Side-chain replacements in a nanobody against a bacterial phosphoglycerate mutase

The binder covered a largely hydrophobic helix of a bacterial phosphoglycerate mutase, together with the loops beside it. All structures and effects on binding described here were computed by prediction, and none was measured.

Target sequence: MKIGLVRHFKVKKDNPGMALLSQKEVMQWFAEYDEADIKTGEVDLGGIAWTRCYASDLPRAVKTAETIYDGENIRTAALREIPIYPVFRGEAKMPFWCWAFILRVAWLLNHPSQLEGKKAVQARISTLLDDILLKGGEDVLIVGHAAFMLFMRKELVNRGFRGPALRTIANGRLYVFEKAEGSEIGL

Starting binder, a nanobody of 123 residues: QVQLQESGGGLVQAGGSLRLSCAASGQTSSIKIMGWFRQAPGKEREFVALIIWSSGSAYYADSVQGRFTISRDNAETTVYLQMNSLKPEDTAVYYCAAKDGPLSDPDILTIYWGQGTQVTVSS

In silico complex, binder last:
Amino acid sequence: MKIGLVRHFKVKKDNPGMALLSQKEVMQWFAEYDEADIKTGEVDLGGIAWTRCYASDLPRAVKTAETIYDGENIRTAALREIPIYPVFRGEAKMPFWCWAFILRVAWLLNHPSQLEGKKAVQARISTLLDDILLKGGEDVLIVGHAAFMLFMRKELVNRGFRGPALRTIANGRLYVFEKAEGSEIGL
Amino acid sequence: QVQLQESGGGLVQAGGSLRLSCAASGQTSSIKIMGWFRQAPGKEREFVALIIWSSGSAYYADSVQGRFTISRDNAETTVYLQMNSLKPEDTAVYYCAAKDGPLSDPDILTIYWGQGTQVTVSS
């Protein structure tokens, strides 16, 4: 059984660059990012006959799945990116990536401000994969998000899947995971 | 693989000063941000200051603005935190952090941490 992971195509929303933003302005930027259109392209699907497709219900993933998969995809909130929540009260202004660093550190440390922590993310990945694997027997394409896919990869490996050991996840690129079937047929 | 080592912590009286250092070693060429976080007993670890490696631009939490200064030494991949006008509320373990990878990708973070250095400010 093969599971293909694809991160959505690049979003049509420019990085704010060096502009100084409040935390509120950064949270608004993320809200706009969630609604923005994508820069469509092509994905090499590896010559594999993908028979099911699951997609995050966020617009960027839905539009990617509709572009790369001929057929009906199953849309689910269970594939959404790990959400970011504000962590400070105050008037500090910083460039976008300074805020991105601070907010993701808060998540990695299980800060109480981050309402969906690691345990909750692992639980929804486990439930989703249980459902996908129960239906069994076919090759499945999953269109999702970078941070969530890092944790999904860990769970796939724990379940006996083998696949690329990637440190980063490129937009619009296929990553194939295969479960060991046992010994090859000897002659 | 990046390793971070903090130094310069200690005991100081209120109104005093300390300078913390954090040296990065290993595959440091990909580091984009370095910074400081702190954790007081029974509290959550909180942001203190960061520096963008390429530009040297520095940013601070409201609680330390004007009292603390972060700086860098490019040659040794080292950051410093100059802490002036210290208050008892600044008592914490101070942790160095570094981020590598693309700054423009909001979905992916790789964070390296030091083991921490204790700062104690007596009243």

Residues were numbered sequentially along each chain, without an antibody numbering scheme. Each design was made from, and compared with, the working design, meaning the best found up to that point.

The first design, L103H/I111G, changed two CDR3 residues. L103 had rested against the target's W97, and I111 against its F101, V105 and L108. The pair greatly decreased predicted affinity. No reliable complex emerged, perhaps because glycine left the helix uncovered, although the more polar histidine could also have contributed.

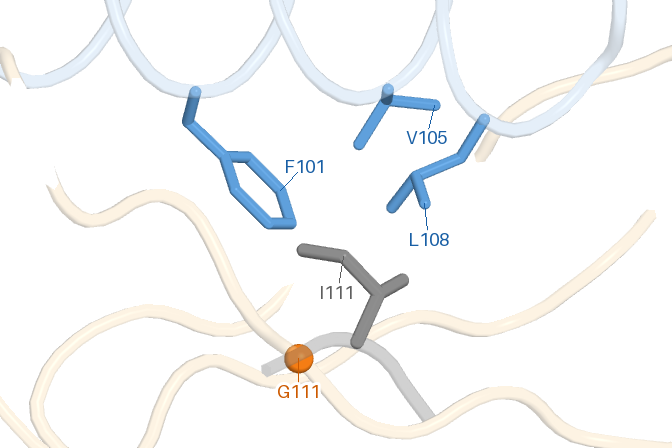
I111G beside target F101, V105 and L108, with the old side chain gray, the new one orange and target residues blue. Dashes in these pictures mark polar contacts in a single prediction; some don't hold up in repeat predictions, and the text doesn't count them.

I108L altered a CDR3 residue that had no steady contact with the target. The modeled complex suggested essentially unchanged binding. Leucine only grazed the target's R104 and L150, apparently too lightly to matter, and I108 was kept.

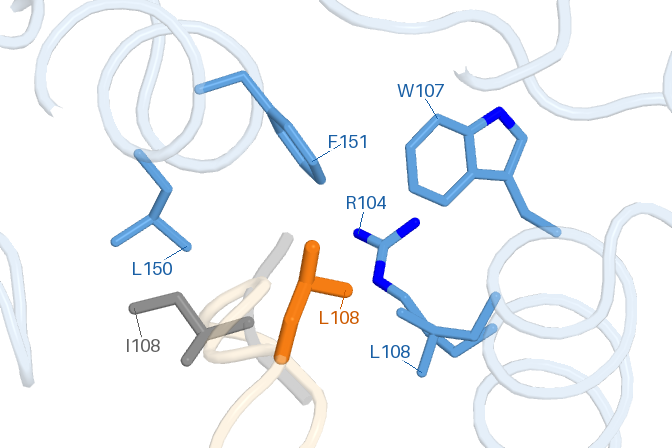
I108L near target R104 and L150, with the old binder laid onto the new pose.

I33A shortened a CDR1 side chain that lay against the target's F101. The prediction was a large regression from the working design. The binder could no longer be placed with confidence, suggesting that a methyl group was too small to cover the aromatic ring.

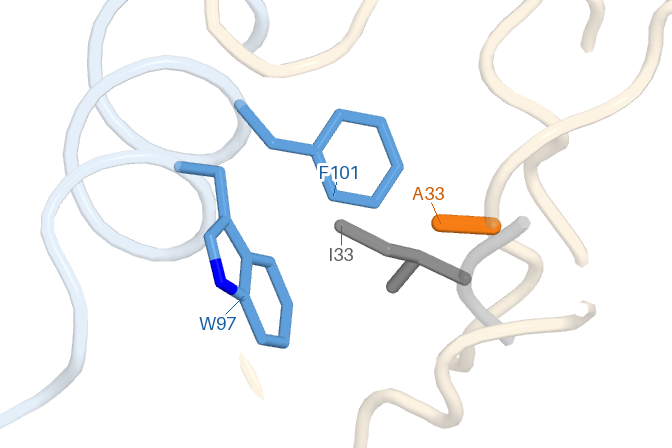
I33A beside target W97 and F101.

Y59M replaced a CDR2 tyrosine that touched the target's L20, M94, P95 and C98. Its computed consequence was a large loss in binding. No dependable pose was found. Methionine is hydrophobic, but its flexible chain probably could not stand in for a broad, flat ring.

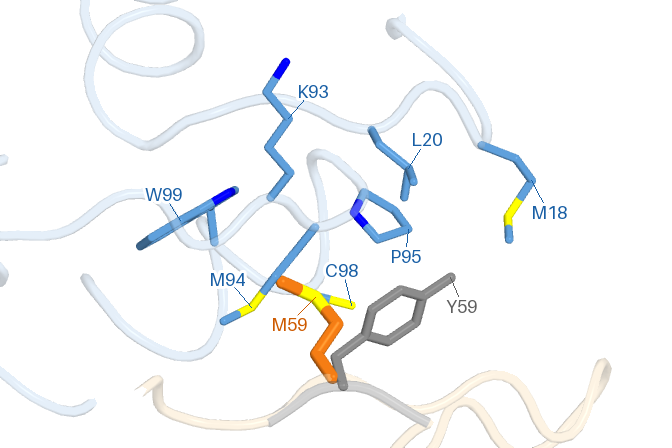
Y59M among target L20, M94, P95 and C98, with the variant laid onto the earlier pose.

I33P/P106V changed the binder's I33, next to target F101, and its CDR3 residue P106, which brushed target R104. The binder was predicted to rank far below the working design, and its pose was uncertain. Losing I33 had been costly before, but moving a proline from one loop to another could also have disturbed both backbones.

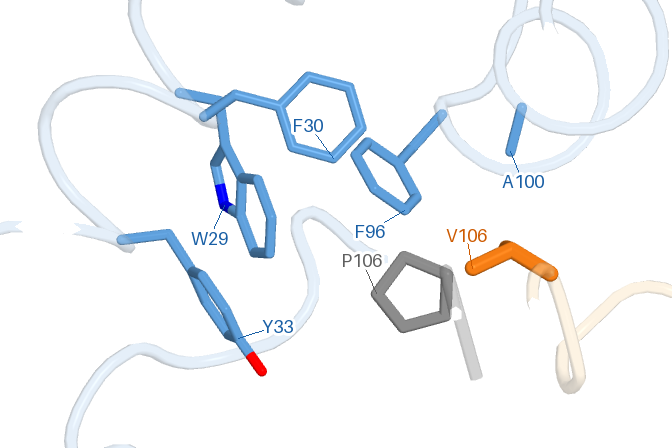
P106V near target F30, F96 and A100.

In L50N/L103M, the old CDR2 leucine had touched the target's C98, F101 and I102, and the CDR3 leucine its W97. Predicted affinity appeared higher, and this became the working design. N50 retained C98 and F101, while M103 retained W97. Elsewhere, the binder's I33, I52 and A97 gained contact with target C98, P95 and F101, respectively. The binder may have settled closer to the helix, although neither replacement could be credited alone.

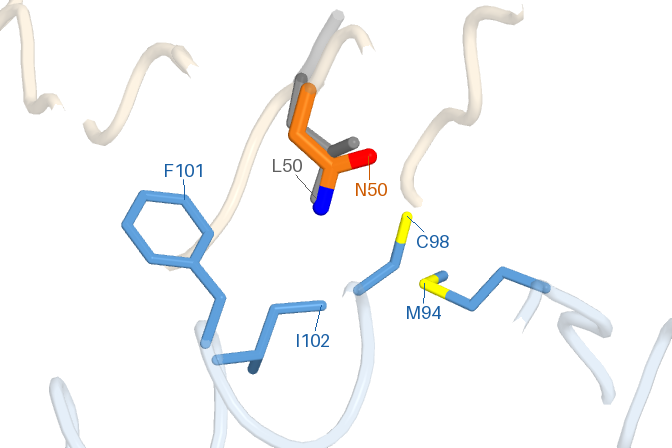
L50N beside target C98, F101 and I102.

S104Y/T110Y enlarged two CDR3 residues that had only skimmed the target's N15 and R167, respectively. The change sharply decreased predicted affinity. Y104 reached target N15, G17 and W97, whereas Y110 found no steady partner. These contacts did not explain the loss.

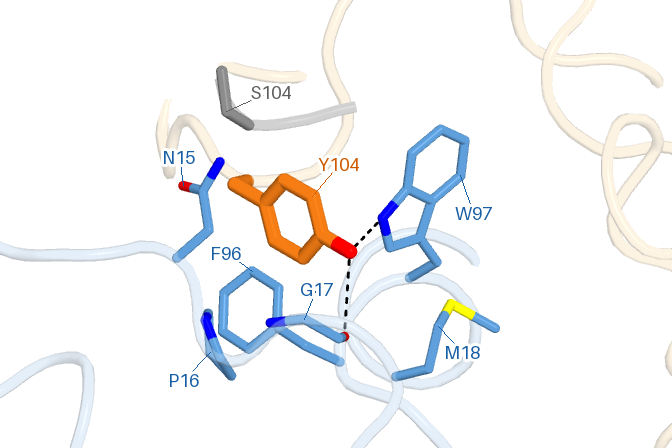
S104Y near target N15, G17 and W97.

D107R reversed a charge in CDR3, where the aspartate had formed a salt bridge with the target's R7 but also lay near its acidic E81. The modeled complex suggested about the same binding, and the replacement was not adopted. Arginine lay against target F30, E81 and I84, close to the positive R60. One electrostatic compromise had perhaps been traded for another.

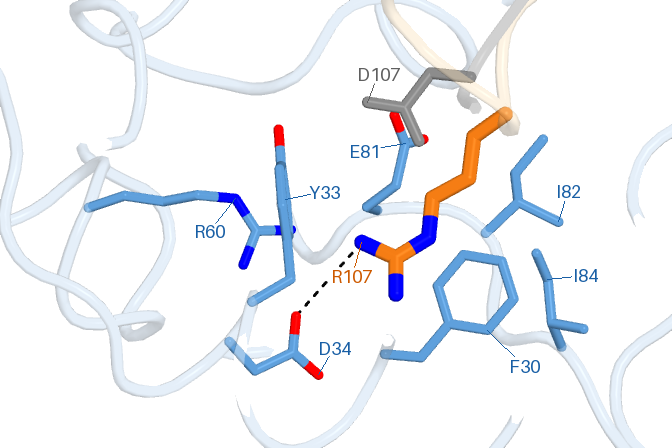
D107R among target F30, R60, E81 and I84.

K99L/D105W removed two CDR3 charges. K99 had touched the target's F101, and D105 had paired with its R7. The result was a predicted improvement, and both replacements were carried forward. L99 stayed against F101, while W105 spread across target F30, I84, F96, W97 and A100. Leucine plausibly suited the aromatic ring better than lysine, and the tryptophan's burial may have offset the lost salt bridge.

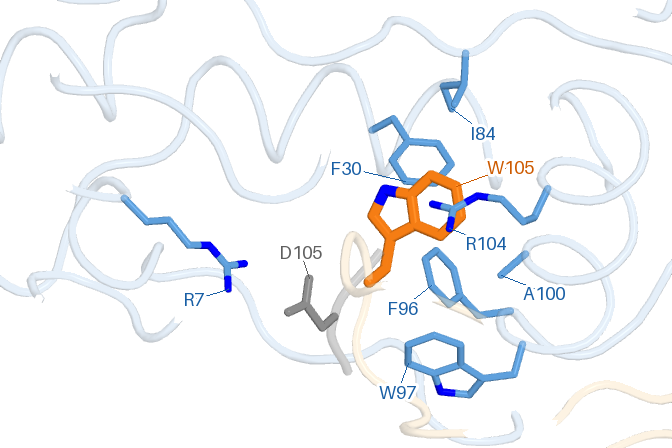
D105W among target R7, F30, I84, F96, W97 and A100.

I52V/I111L made two conservative changes. In CDR2, I52 had touched the target's M18, P95 and C98, while I111 had covered its F101, R104, V105 and L108. The computed effect was a loss in binding. The shorter V52 scarcely reached C98, and L111 lost R104, suggesting that length or branching mattered at one or both sites.

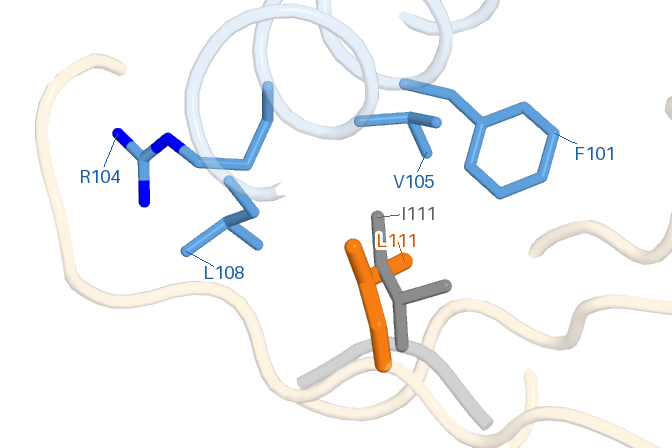
I111L beside target F101, R104, V105 and L108.

G35S/L109E changed a CDR1 glycine that grazed the target's F101 and a CDR3 leucine that leaned on its R104. The binder was expected to rank alongside the working design, which was retained. S35 met F101 and E109 formed a salt bridge with R104, but the binder's N50 and A97 lost F101, and its I111 lost V105. Gains and losses seemingly cancelled.

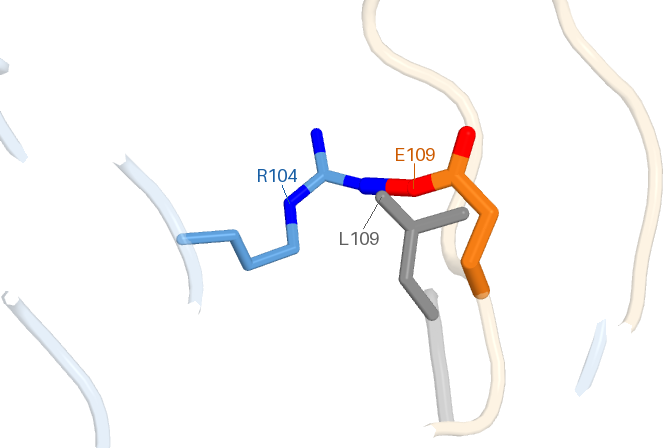
L109E beside target R104.

N50M/W105Y replaced the asparagine next to the target's C98 and F101 and the tryptophan among its F30, I84, F96, W97 and A100. Predicted affinity fell far lower. M50 added target I102, but Y105 lost F96 and W97. The smaller ring may have filled that patch poorly, or methionine may have restored bulk that had been unhelpful in the original L50.

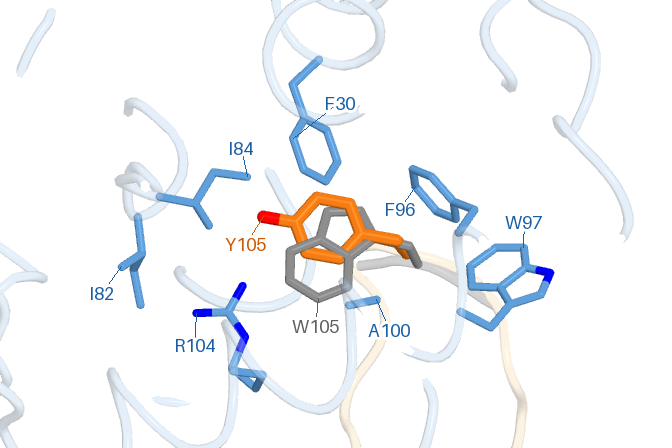
W105Y among target F30, I84, F96, W97 and A100.

N50Q/I111M lengthened the reach of two binder residues, N50 beside target C98 and F101, and I111 along the helix from target F101 to L108. The pair greatly decreased predicted affinity. Q50 made a hydrogen bond to the C98 backbone, but M111 lost R104 and the framework residue F47 lost target M94. The new bond evidently did not make up for what may have been a poorer fit.

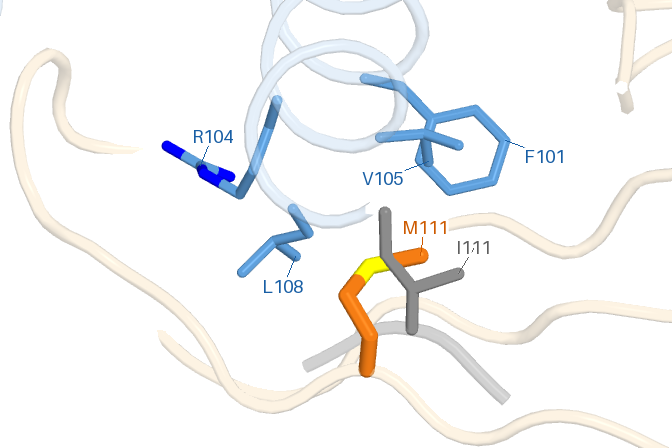
I111M beside target F101, R104, V105 and L108.

D107R was then tried with L99 and W105 present, the aspartate again having paired with the target's R7. The modeled complex suggested tighter binding, and the replacement was kept. R107 lay against target I82, I84, W107 and A147 and made hydrogen bonds to Q114 and the backbones of P83, L103 and R104. Arginine offers both a long nonpolar stem and several donors, and the changed surroundings apparently let it use both.

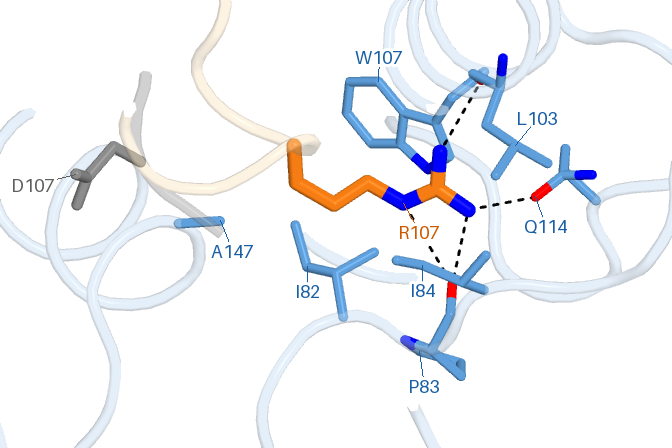
D107R among target I82, P83, I84, W107 and Q114, with the old binder laid onto the new pose.

Y59H/L99Q made two binder residues more polar. Y59 had touched the target's L20, M94, P95 and C98, and L99 its F101. The prediction was a regression. The pose shifted, and H59 lost L20, although Q99 still touched F101. Either replacement may have been a poorer match for its nonpolar surroundings.

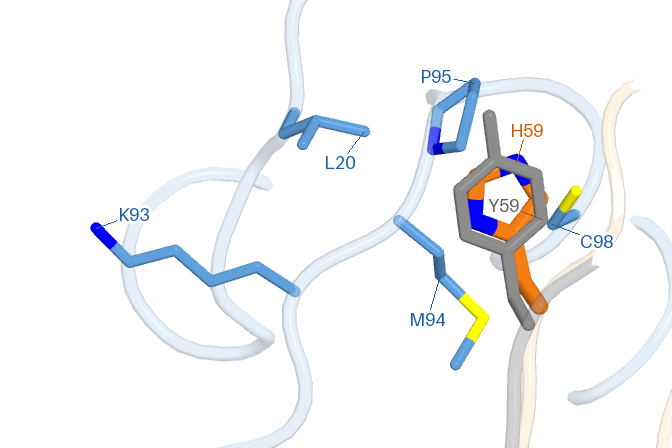
Y59H among target L20, M94, P95 and C98.

M103L/W105D restored two starting residues. M103 had touched the target's W97, and W105 by then lay against its F30, Y33 and E81. The computed consequence was a gain, and this became the working design. L103 kept W97, and D105 recovered the R7 salt bridge despite the nearby target E81. Binder R107 now touched E81 and bonded to the I82 backbone, while N50 bonded to the C98 backbone. Tryptophan had already left target F96 and A100 when R107 arrived, so it may have become dispensable, though its reversal was not tested alone.

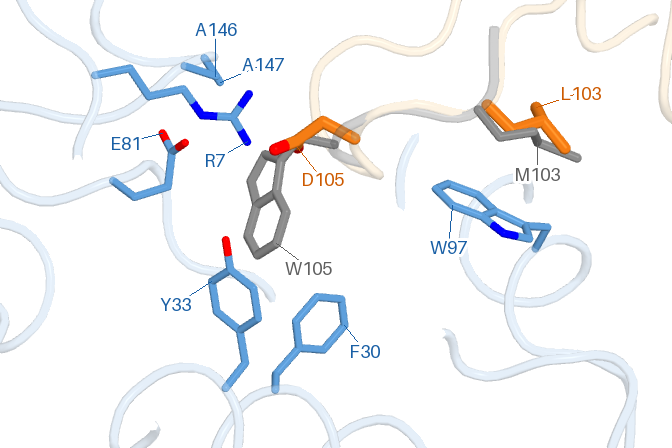
M103L/W105D near target R7, F30, E81 and W97.

Y59V put a small branched residue in place of the ring that touched target L20, M94, P95 and C98. The binder was predicted to rank far below the working design. No credible pose remained, which suggested, as methionine had, that hydrophobicity alone was insufficient here.

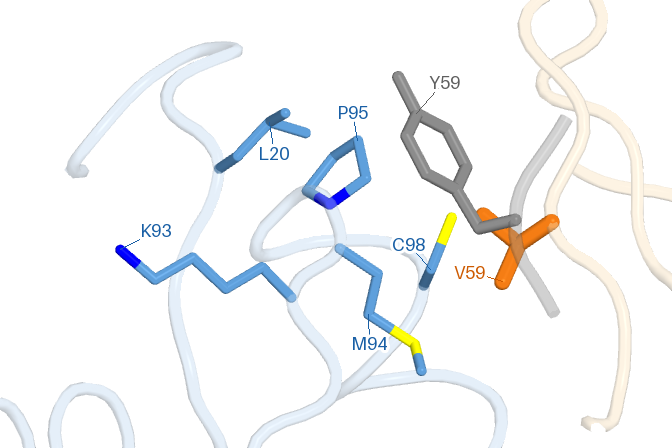
Y59V among target L20, M94, P95 and C98.

The best design overall was therefore the one produced by M103L/W105D. It differed from the start by L50N/K99L/D107R and had a confidently modeled interface, with far better predicted binding.

Final binder sequence: QVQLQESGGGLVQAGGSLRLSCAASGQTSSIKIMGWFRQAPGKEREFVANIIWSSGSAYYADSVQGRFTISRDNAETTVYLQMNSLKPEDTAVYYCAALDGPLSDPRILTIYWGQGTQVTVSS

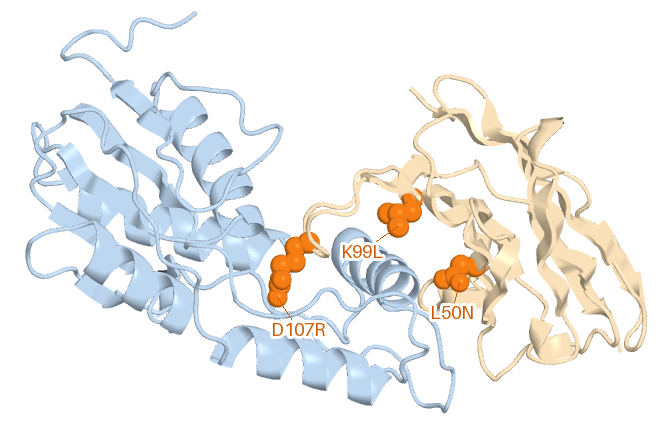
The final complex, with the target pale blue, the binder pale orange and side chains that differ from the start as orange spheres.

Overall, the predictions favored close nonpolar cover of the target helix from W97 to L109. Binder I33, L99 and I111 gathered around target F101, and L103 met W97. The framework residues F37, F47 and W113 also covered the helix but were never varied. Single replacements gave the firmest support to isoleucine at binder position 33 and tyrosine at 59, the latter spanning target L20, M94, P95 and C98.

The favored polar residues had specific partners: binder N50 at the target's C98 backbone, D105 at its R7, and R107 beside its E81 and I82, although the arginine's benefit depended on its surroundings. Binder positions 35, 108 and 109 tolerated the changes tried. The predictions argued against shrinking I33 or giving up the Y59 ring. Less directly, since the replacements came in pairs, they disfavored changing I111, shortening I52, lengthening N50 or placing tyrosines at 104 and 110.